The binder covers a largely helical, hydrophobic surface, edged with loops and charged side chains, on a glutathione S-transferase C-terminal domain-containing protein from Pentapetalae. It is an 88-residue minibinder that meets this surface with its second, third and fourth helices. All structures here are modeled, and every effect on binding is an estimate that no experiment has tested.

Target sequence: MYFVSKNLKKKYNITDERASLYEAAETWVDALNGRDFLGGSKPNLADLAVFGVLRPIRYLKSGKDMVENTRIGSWYSRMESVVGQPSKVQA

Starting binder sequence: SDDDEEEGLSPEERRKLRKKKRKKTLKFAKKAVKNLVKLYRKRHGAGDDADERERREEKEFKNNPKLRKAVMAVMDAVFMLMLNNANQ

A model of the two together, with the target as the first chain:
Amino acid sequence: MYFVSKNLKKKYNITDERASLYEAAETWVDALNGRDFLGGSKPNLADLAVFGVLRPIRYLKSGKDMVENTRIGSWYSRMESVVGQPSKVQA
Amino acid sequence: SDDDEEEGLSPEERRKLRKKKRKKTLKFAKKAVKNLVKLYRKRHGAGDDADERERREEKEFKNNPKLRKAVMAVMDAVFMLMLNNANQ
């Protein structure tokens, strides 16, 4: 399947993987239900899990397009603010 | 060696192999998430209610199939993208 997947991705690459990513991103935002994080005012384990999985692709074309085409960008930016801050920033 | 694994396999054997490869990638992602959780707790402390909060979150996760579906959908989608990027 790896070689077959390679050929199929070359032929249909943009539609299948991007649609799945955008749908997943929208599903995640729906699960937030208007909260800043799934955990409310602070990230919970699910917030950290989803953020950690999205981080490797965030600044690739697919991740940039995800933020452009879905509502996930504000949550992702809040996670970057919280995770990327040194422990002493808010003293 | 990995590229030859699907050659000559039945459809069911191919599903099984893809499931195994997907599980392997999710295991790696889980490890990366675990390290991220450690970093977050170090920077923000565990807090007095950390254990109670984790128990509550686990209970909410178990009782919310929409949430489980959302988390799994993100993980699967990123896995497919990483496979695509590795082949380009």

Each trial makes one mutation in the best design so far and is compared with that design, beginning with the starting binder.

Trial 1 mutates binder Asn85 to Tyr, in the C-terminal loop, where the asparagine only grazes target Leu60. Predicted binding is essentially unchanged, and the mutation is not kept. The tyrosine rests against Leu60 and hydrogen bonds to target Ser62, while binder Arg53 loses a hydrogen bond to the backbone of target Lys42. The gain and loss may offset each other.

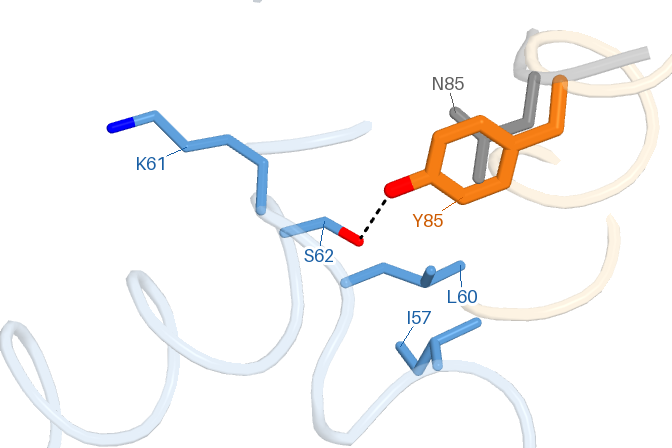
Binder Asn85 to Tyr, with the old side chain gray, the new one orange, and target Ile57, Leu60, Lys61 and Ser62 blue. In every panel, a dashed line is a polar contact in that particular model; the description keeps to bonds found in a majority of the models.

Trial 2 changes binder Glu6 to Leu in the first helix, where the glutamate has no lasting contact with the target. The variant is predicted to bind about as tightly and is set aside. Although a few contacts shift elsewhere, leucine finds no partner either, so its hydrophobicity probably adds nothing.

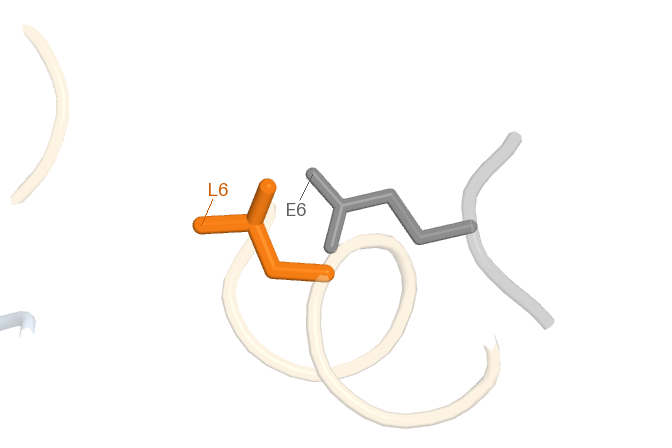
Binder Glu6 to Leu, with the old binder overlaid on the new pose and no target residue close enough to draw.

In trial 3 the mutation is binder Arg18 to Phe, at a second-helix position that does not engage the target. Predicted binding stays level, and arginine remains. The ring also makes no stable contact, which likely explains the indifference to such different side chains.

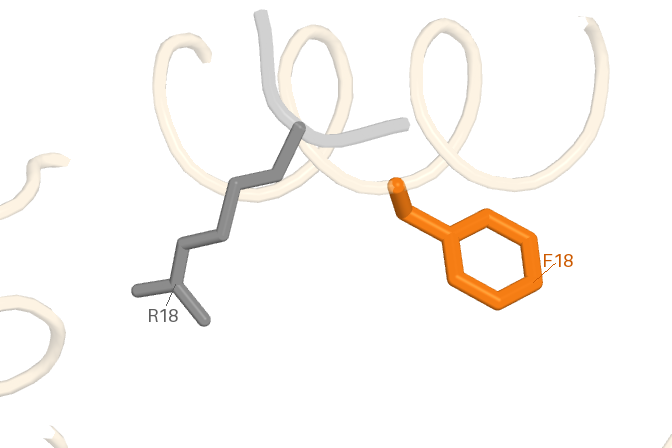
Binder Arg18 to Phe, with the old binder superimposed on the new pose and no target residue within drawing range.

Trial 4 mutates binder Leu81 to Val in the fourth helix, where leucine lies against target Glu17, Leu21 and Ser62. There is no appreciable change in predicted binding, so leucine stays. The shorter valine loses Ser62 but holds the other two, and binder Asn84 settles against Glu17. A smaller hydrophobic side chain appears sufficient here.

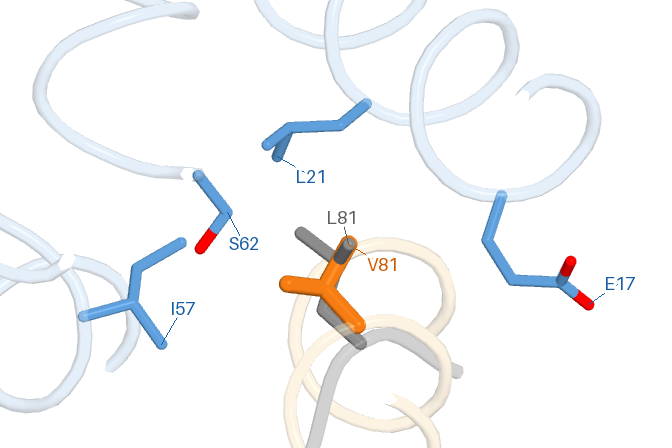
Binder Leu81 to Val beside target Glu17, Leu21, Ile57 and Ser62.

Trial 5 changes binder Leu81 to Pro, replacing the same neighbor of target Glu17, Leu21 and Ser62. Predicted binding is weaker, and the mutation is dropped. The variant cannot be placed reliably on the target, so its contacts are unknown. Proline lacks the amide hydrogen that helical hydrogen bonding requires, and since valine is tolerated, a disturbed helix is a likelier cause than reduced size.

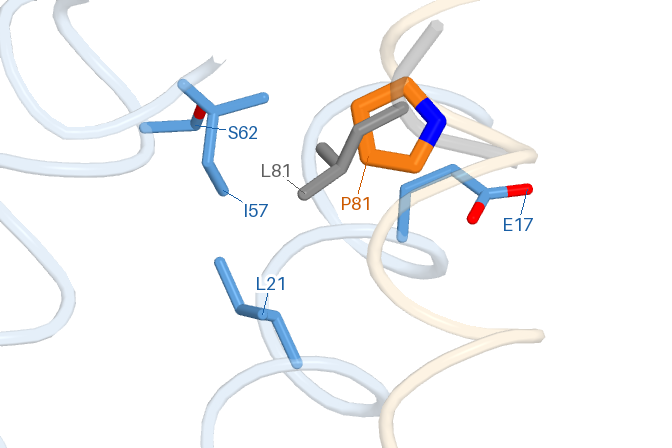
Binder Leu81 to Pro beside target Glu17, Leu21, Ile57 and Ser62.

Trial 6 mutates binder Asp3 to Met, at a first-helix position with no persistent target contact. Predicted binding is much the same, and aspartate is retained. Methionine does not engage the target either, and a new contact between binder Glu57 and target Leu45 brings no evident benefit.

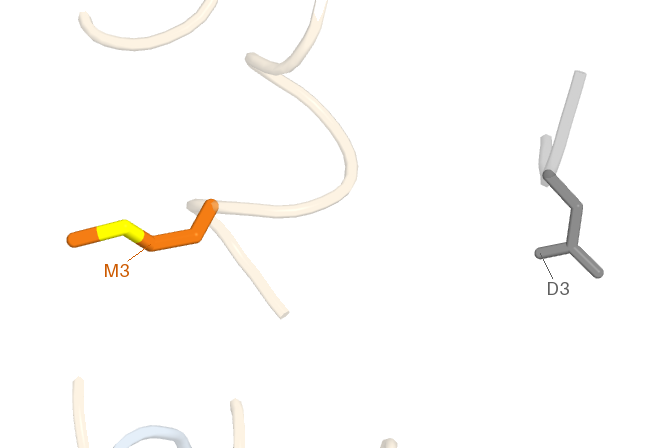
Binder Asp3 to Met, with the old binder overlaid on the new pose and no target residue near enough to show.

In trial 7 the mutation is binder Asn84 to Glu, in the fourth helix, where asparagine lightly brushes target Glu17. The two designs are predicted to bind about equally, so asparagine stays. The new carboxylate sits near the negative charge of Glu17. Like charges repel, but water may screen them at this edge of the interface.

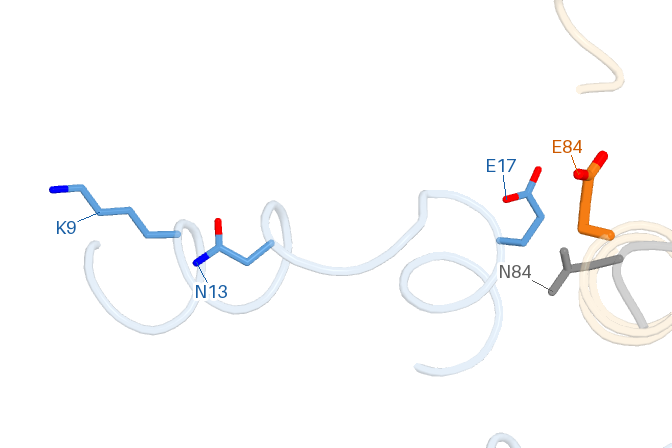
Binder Asn84 to Glu with target Lys9, Asn13 and Glu17.

Trial 8 changes binder Asp4 to Met, another first-helix position without a regular partner on the target. Predicted binding holds steady, and the starting binder remains the best design so far. Methionine forms no lasting contact, which, with the results at binder positions 3 and 6, suggests that this stretch contributes little to the interface.

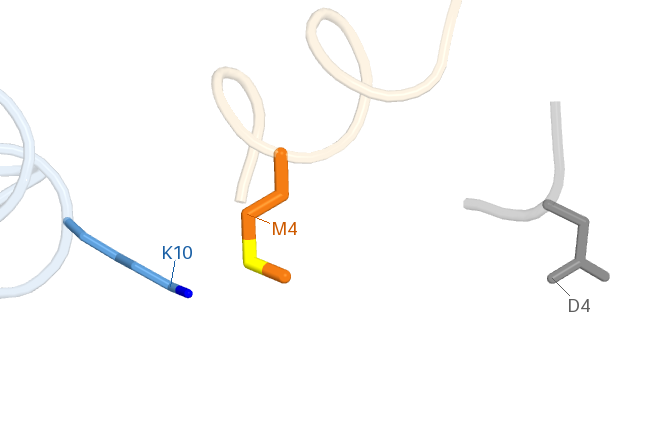
Binder Asp4 to Met with target Lys10, the old binder overlaid on the new pose.

Trial 9 mutates binder Val33 to Arg in the second helix, where valine sits against target Ala49. The variant is predicted to bind more tightly and becomes the best design so far. Arginine contacts both Leu48 and Ala49 of the target. Elsewhere, binder Leu36 gains target Val83, and binder Arg53 loses its bond to the backbone of target Lys42. Arginine forms no salt bridge here, so the benefit may come from its long aliphatic stem, which can cover more of the target helix while leaving the charge in water.

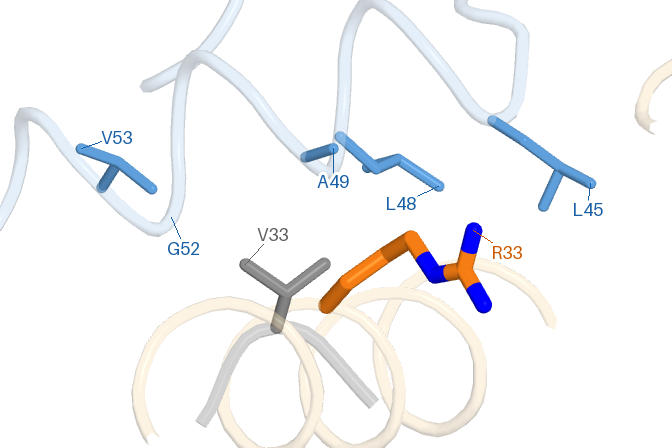
Binder Val33 to Arg with target Leu45, Leu48, Ala49, Gly52 and Val53.

Trial 10 changes binder Glu57 to Met in the third helix. The glutamate lies against target Asn44 and Leu45 and hydrogen bonds to the backbone of Leu45. This variant is predicted to bind more weakly and is discarded. Methionine keeps both neighbors and adds target Ala46, but the hydrogen bond disappears. Binder Phe61 also reaches Ala46, and binder Glu60 forms a salt bridge with target Arg35. These gains apparently cannot replace a carboxylate at the start of a target helix, where exposed backbone amides need an acceptor.

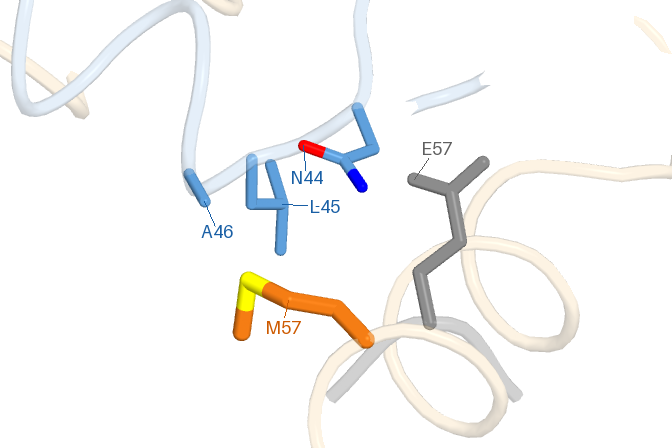
Binder Glu57 to Met with target Asn44, Leu45 and Ala46.

In trial 11 the mutation is binder Ala77 to Trp, where a methyl group on the fourth helix meets target Leu21. Predicted binding is weaker, so alanine is retained. Tryptophan contacts target Glu17, Ser20 and Leu21 and hydrogen bonds to the backbone of Glu17, while binder Glu58 gains target Leu45. However, binder Ala73 leaves target Ala24, binder Leu36 leaves target Val83, and binder Glu57 loses its hydrogen bond. The bulky ring probably shifts the binder, improving local contact at the expense of the wider fit.

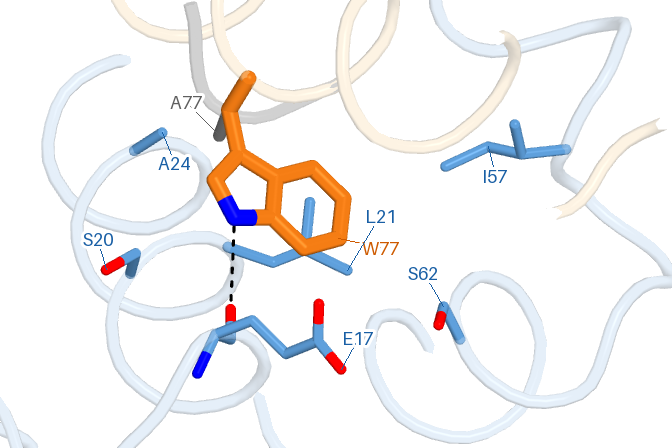
Binder Ala77 to Trp with target Glu17, Ser20, Leu21, Ala24, Ile57 and Ser62.

Trial 12 mutates binder Asn87 to Val in the C-terminal loop, where asparagine has no settled contact with the target. Predicted binding is stronger, and Val87 is carried forward alongside Arg33. The valine side chain nestles against target Ile57 and Leu60, and its backbone hydrogen bonds to target Ser62, including a bond between the two main chains. A hydrophobic anchor plausibly holds the loop where these bonds can form.

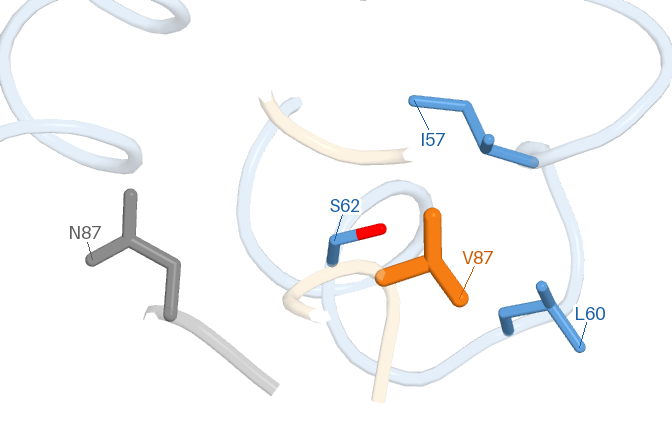
Binder Asn87 to Val with target Ile57, Leu60 and Ser62, the old binder overlaid on the new pose.

Trial 13 changes binder Asn84 to Arg. In the best design so far, this asparagine hydrogen bonds to target Glu17. With arginine the binder is predicted to bind more weakly, and the mutation is not kept. A salt bridge to Glu17 replaces the hydrogen bond, so the contacts alone do not explain the result. An exposed ion pair may repay little of the cost of ordering a long side chain. The neutral outcome with glutamate, though in an earlier design, also suggests that charge counts for little here.

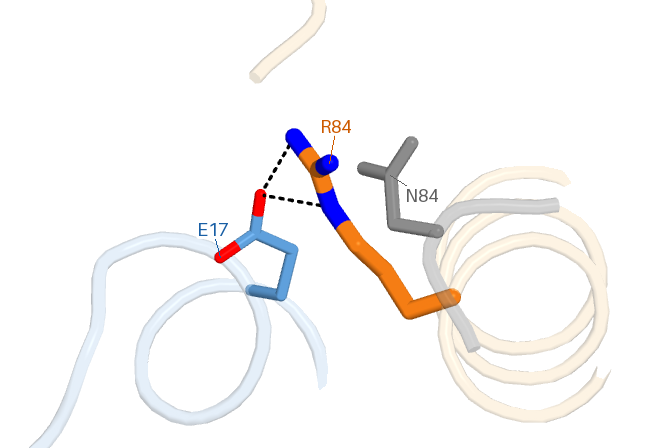
Binder Asn84 to Arg beside target Glu17.

Trial 14 mutates binder Thr25 to Phe in the second helix, where threonine makes no consistent target contact. Predicted binding is much stronger, and Phe25 joins Arg33 and Val87 in the best design so far. The ring lies against target Val53, which binder Met75 also touches. It probably spans a gap that threonine cannot, burying more hydrophobic surface. The gain comes even though binder Leu36, Tyr40 and Val78 lose contact with target Gly52, Leu48 and Ile57, respectively, and the new contact may not explain its full size.

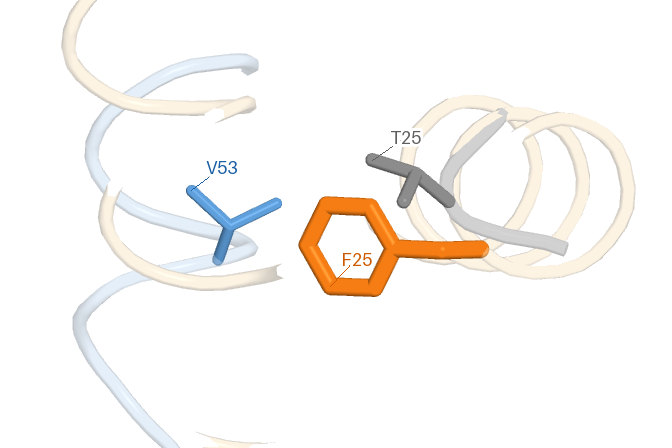
Binder Thr25 to Phe with target Val53, the old binder superimposed on the new pose.

In trial 15 the mutation is binder Val74 to Ile, in the fourth helix, where valine fits among target Ala24, Val50 and Leu54. Predicted binding is comparable, and valine stays. Isoleucine preserves those contacts and reaches target Trp28, while binder Gln88 meets target Leu60. The site seems to have room for an extra carbon but to be adequately filled without it.

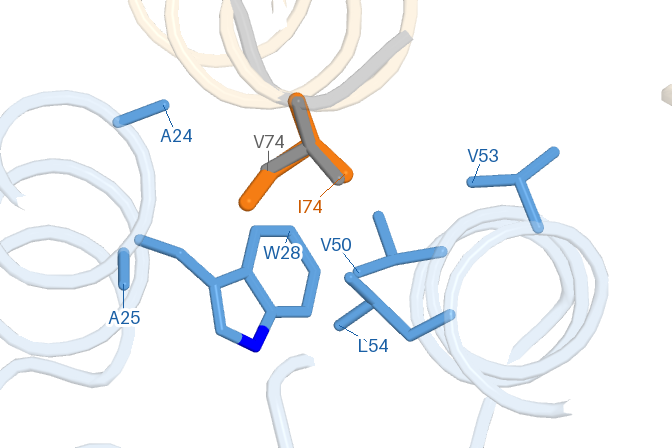
Binder Val74 to Ile with target Ala24, Ala25, Trp28, Val50, Val53 and Leu54.

Trial 16 changes binder Val37 to Asn in the second helix, where valine now only skims target Leu45 and Leu48. The mutation leaves predicted binding about where it was and is not adopted. Asparagine rests on Leu48, and binder Gln88 again meets target Leu60. Tolerance of a polar side chain suggests that this position is peripheral in this design.

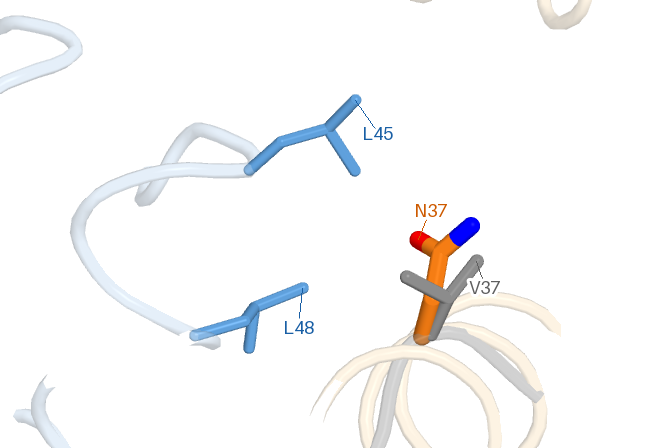
Binder Val37 to Asn with target Leu45 and Leu48.

The best design overall is the variant from trial 14, which combines Val33 to Arg, Asn87 to Val and Thr25 to Phe. It is predicted to bind much more tightly than the starting binder, and its interface is modeled with confidence.

Final binder sequence: SDDDEEEGLSPEERRKLRKKKRKKFLKFAKKARKNLVKLYRKRHGAGDDADERERREEKEFKNNPKLRKAVMAVMDAVFMLMLNNAVQ

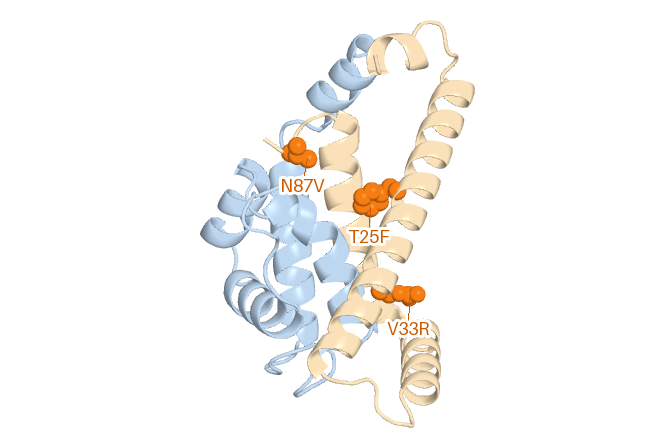
The final complex, with the target pale blue, the binder pale orange, and side chains that differ from the start as orange spheres.

Against this target, the predictions favor broad hydrophobic coverage supported by hydrogen bonds to the target backbone. On the binder's second helix, that means an aromatic ring at position 25 for target Val53 and a long side chain such as arginine at 33 for target Leu48 and Ala49. The third helix benefits from an acceptor such as Glu57 for the backbone of target Leu45, and the terminal loop from a compact hydrophobic residue at 87 for target Ile57 and Leu60. Binder Leu36, Tyr40, Arg43, His44 and Met75 also line the modeled interface, though their preferences are untested.

On the binder's fourth helix, the predictions favor a small residue at 77, valine or isoleucine at 74, leucine or valine at 81, and asparagine over arginine at 84. They argue against tryptophan at 77, proline at 81 and trading the hydrogen bond at 57 for more nonpolar contact. Hydrophobic residues at binder positions 3, 4, 6 and 18 bring no predicted benefit, since such side chains appear to help only where they reach the target and fit the space available.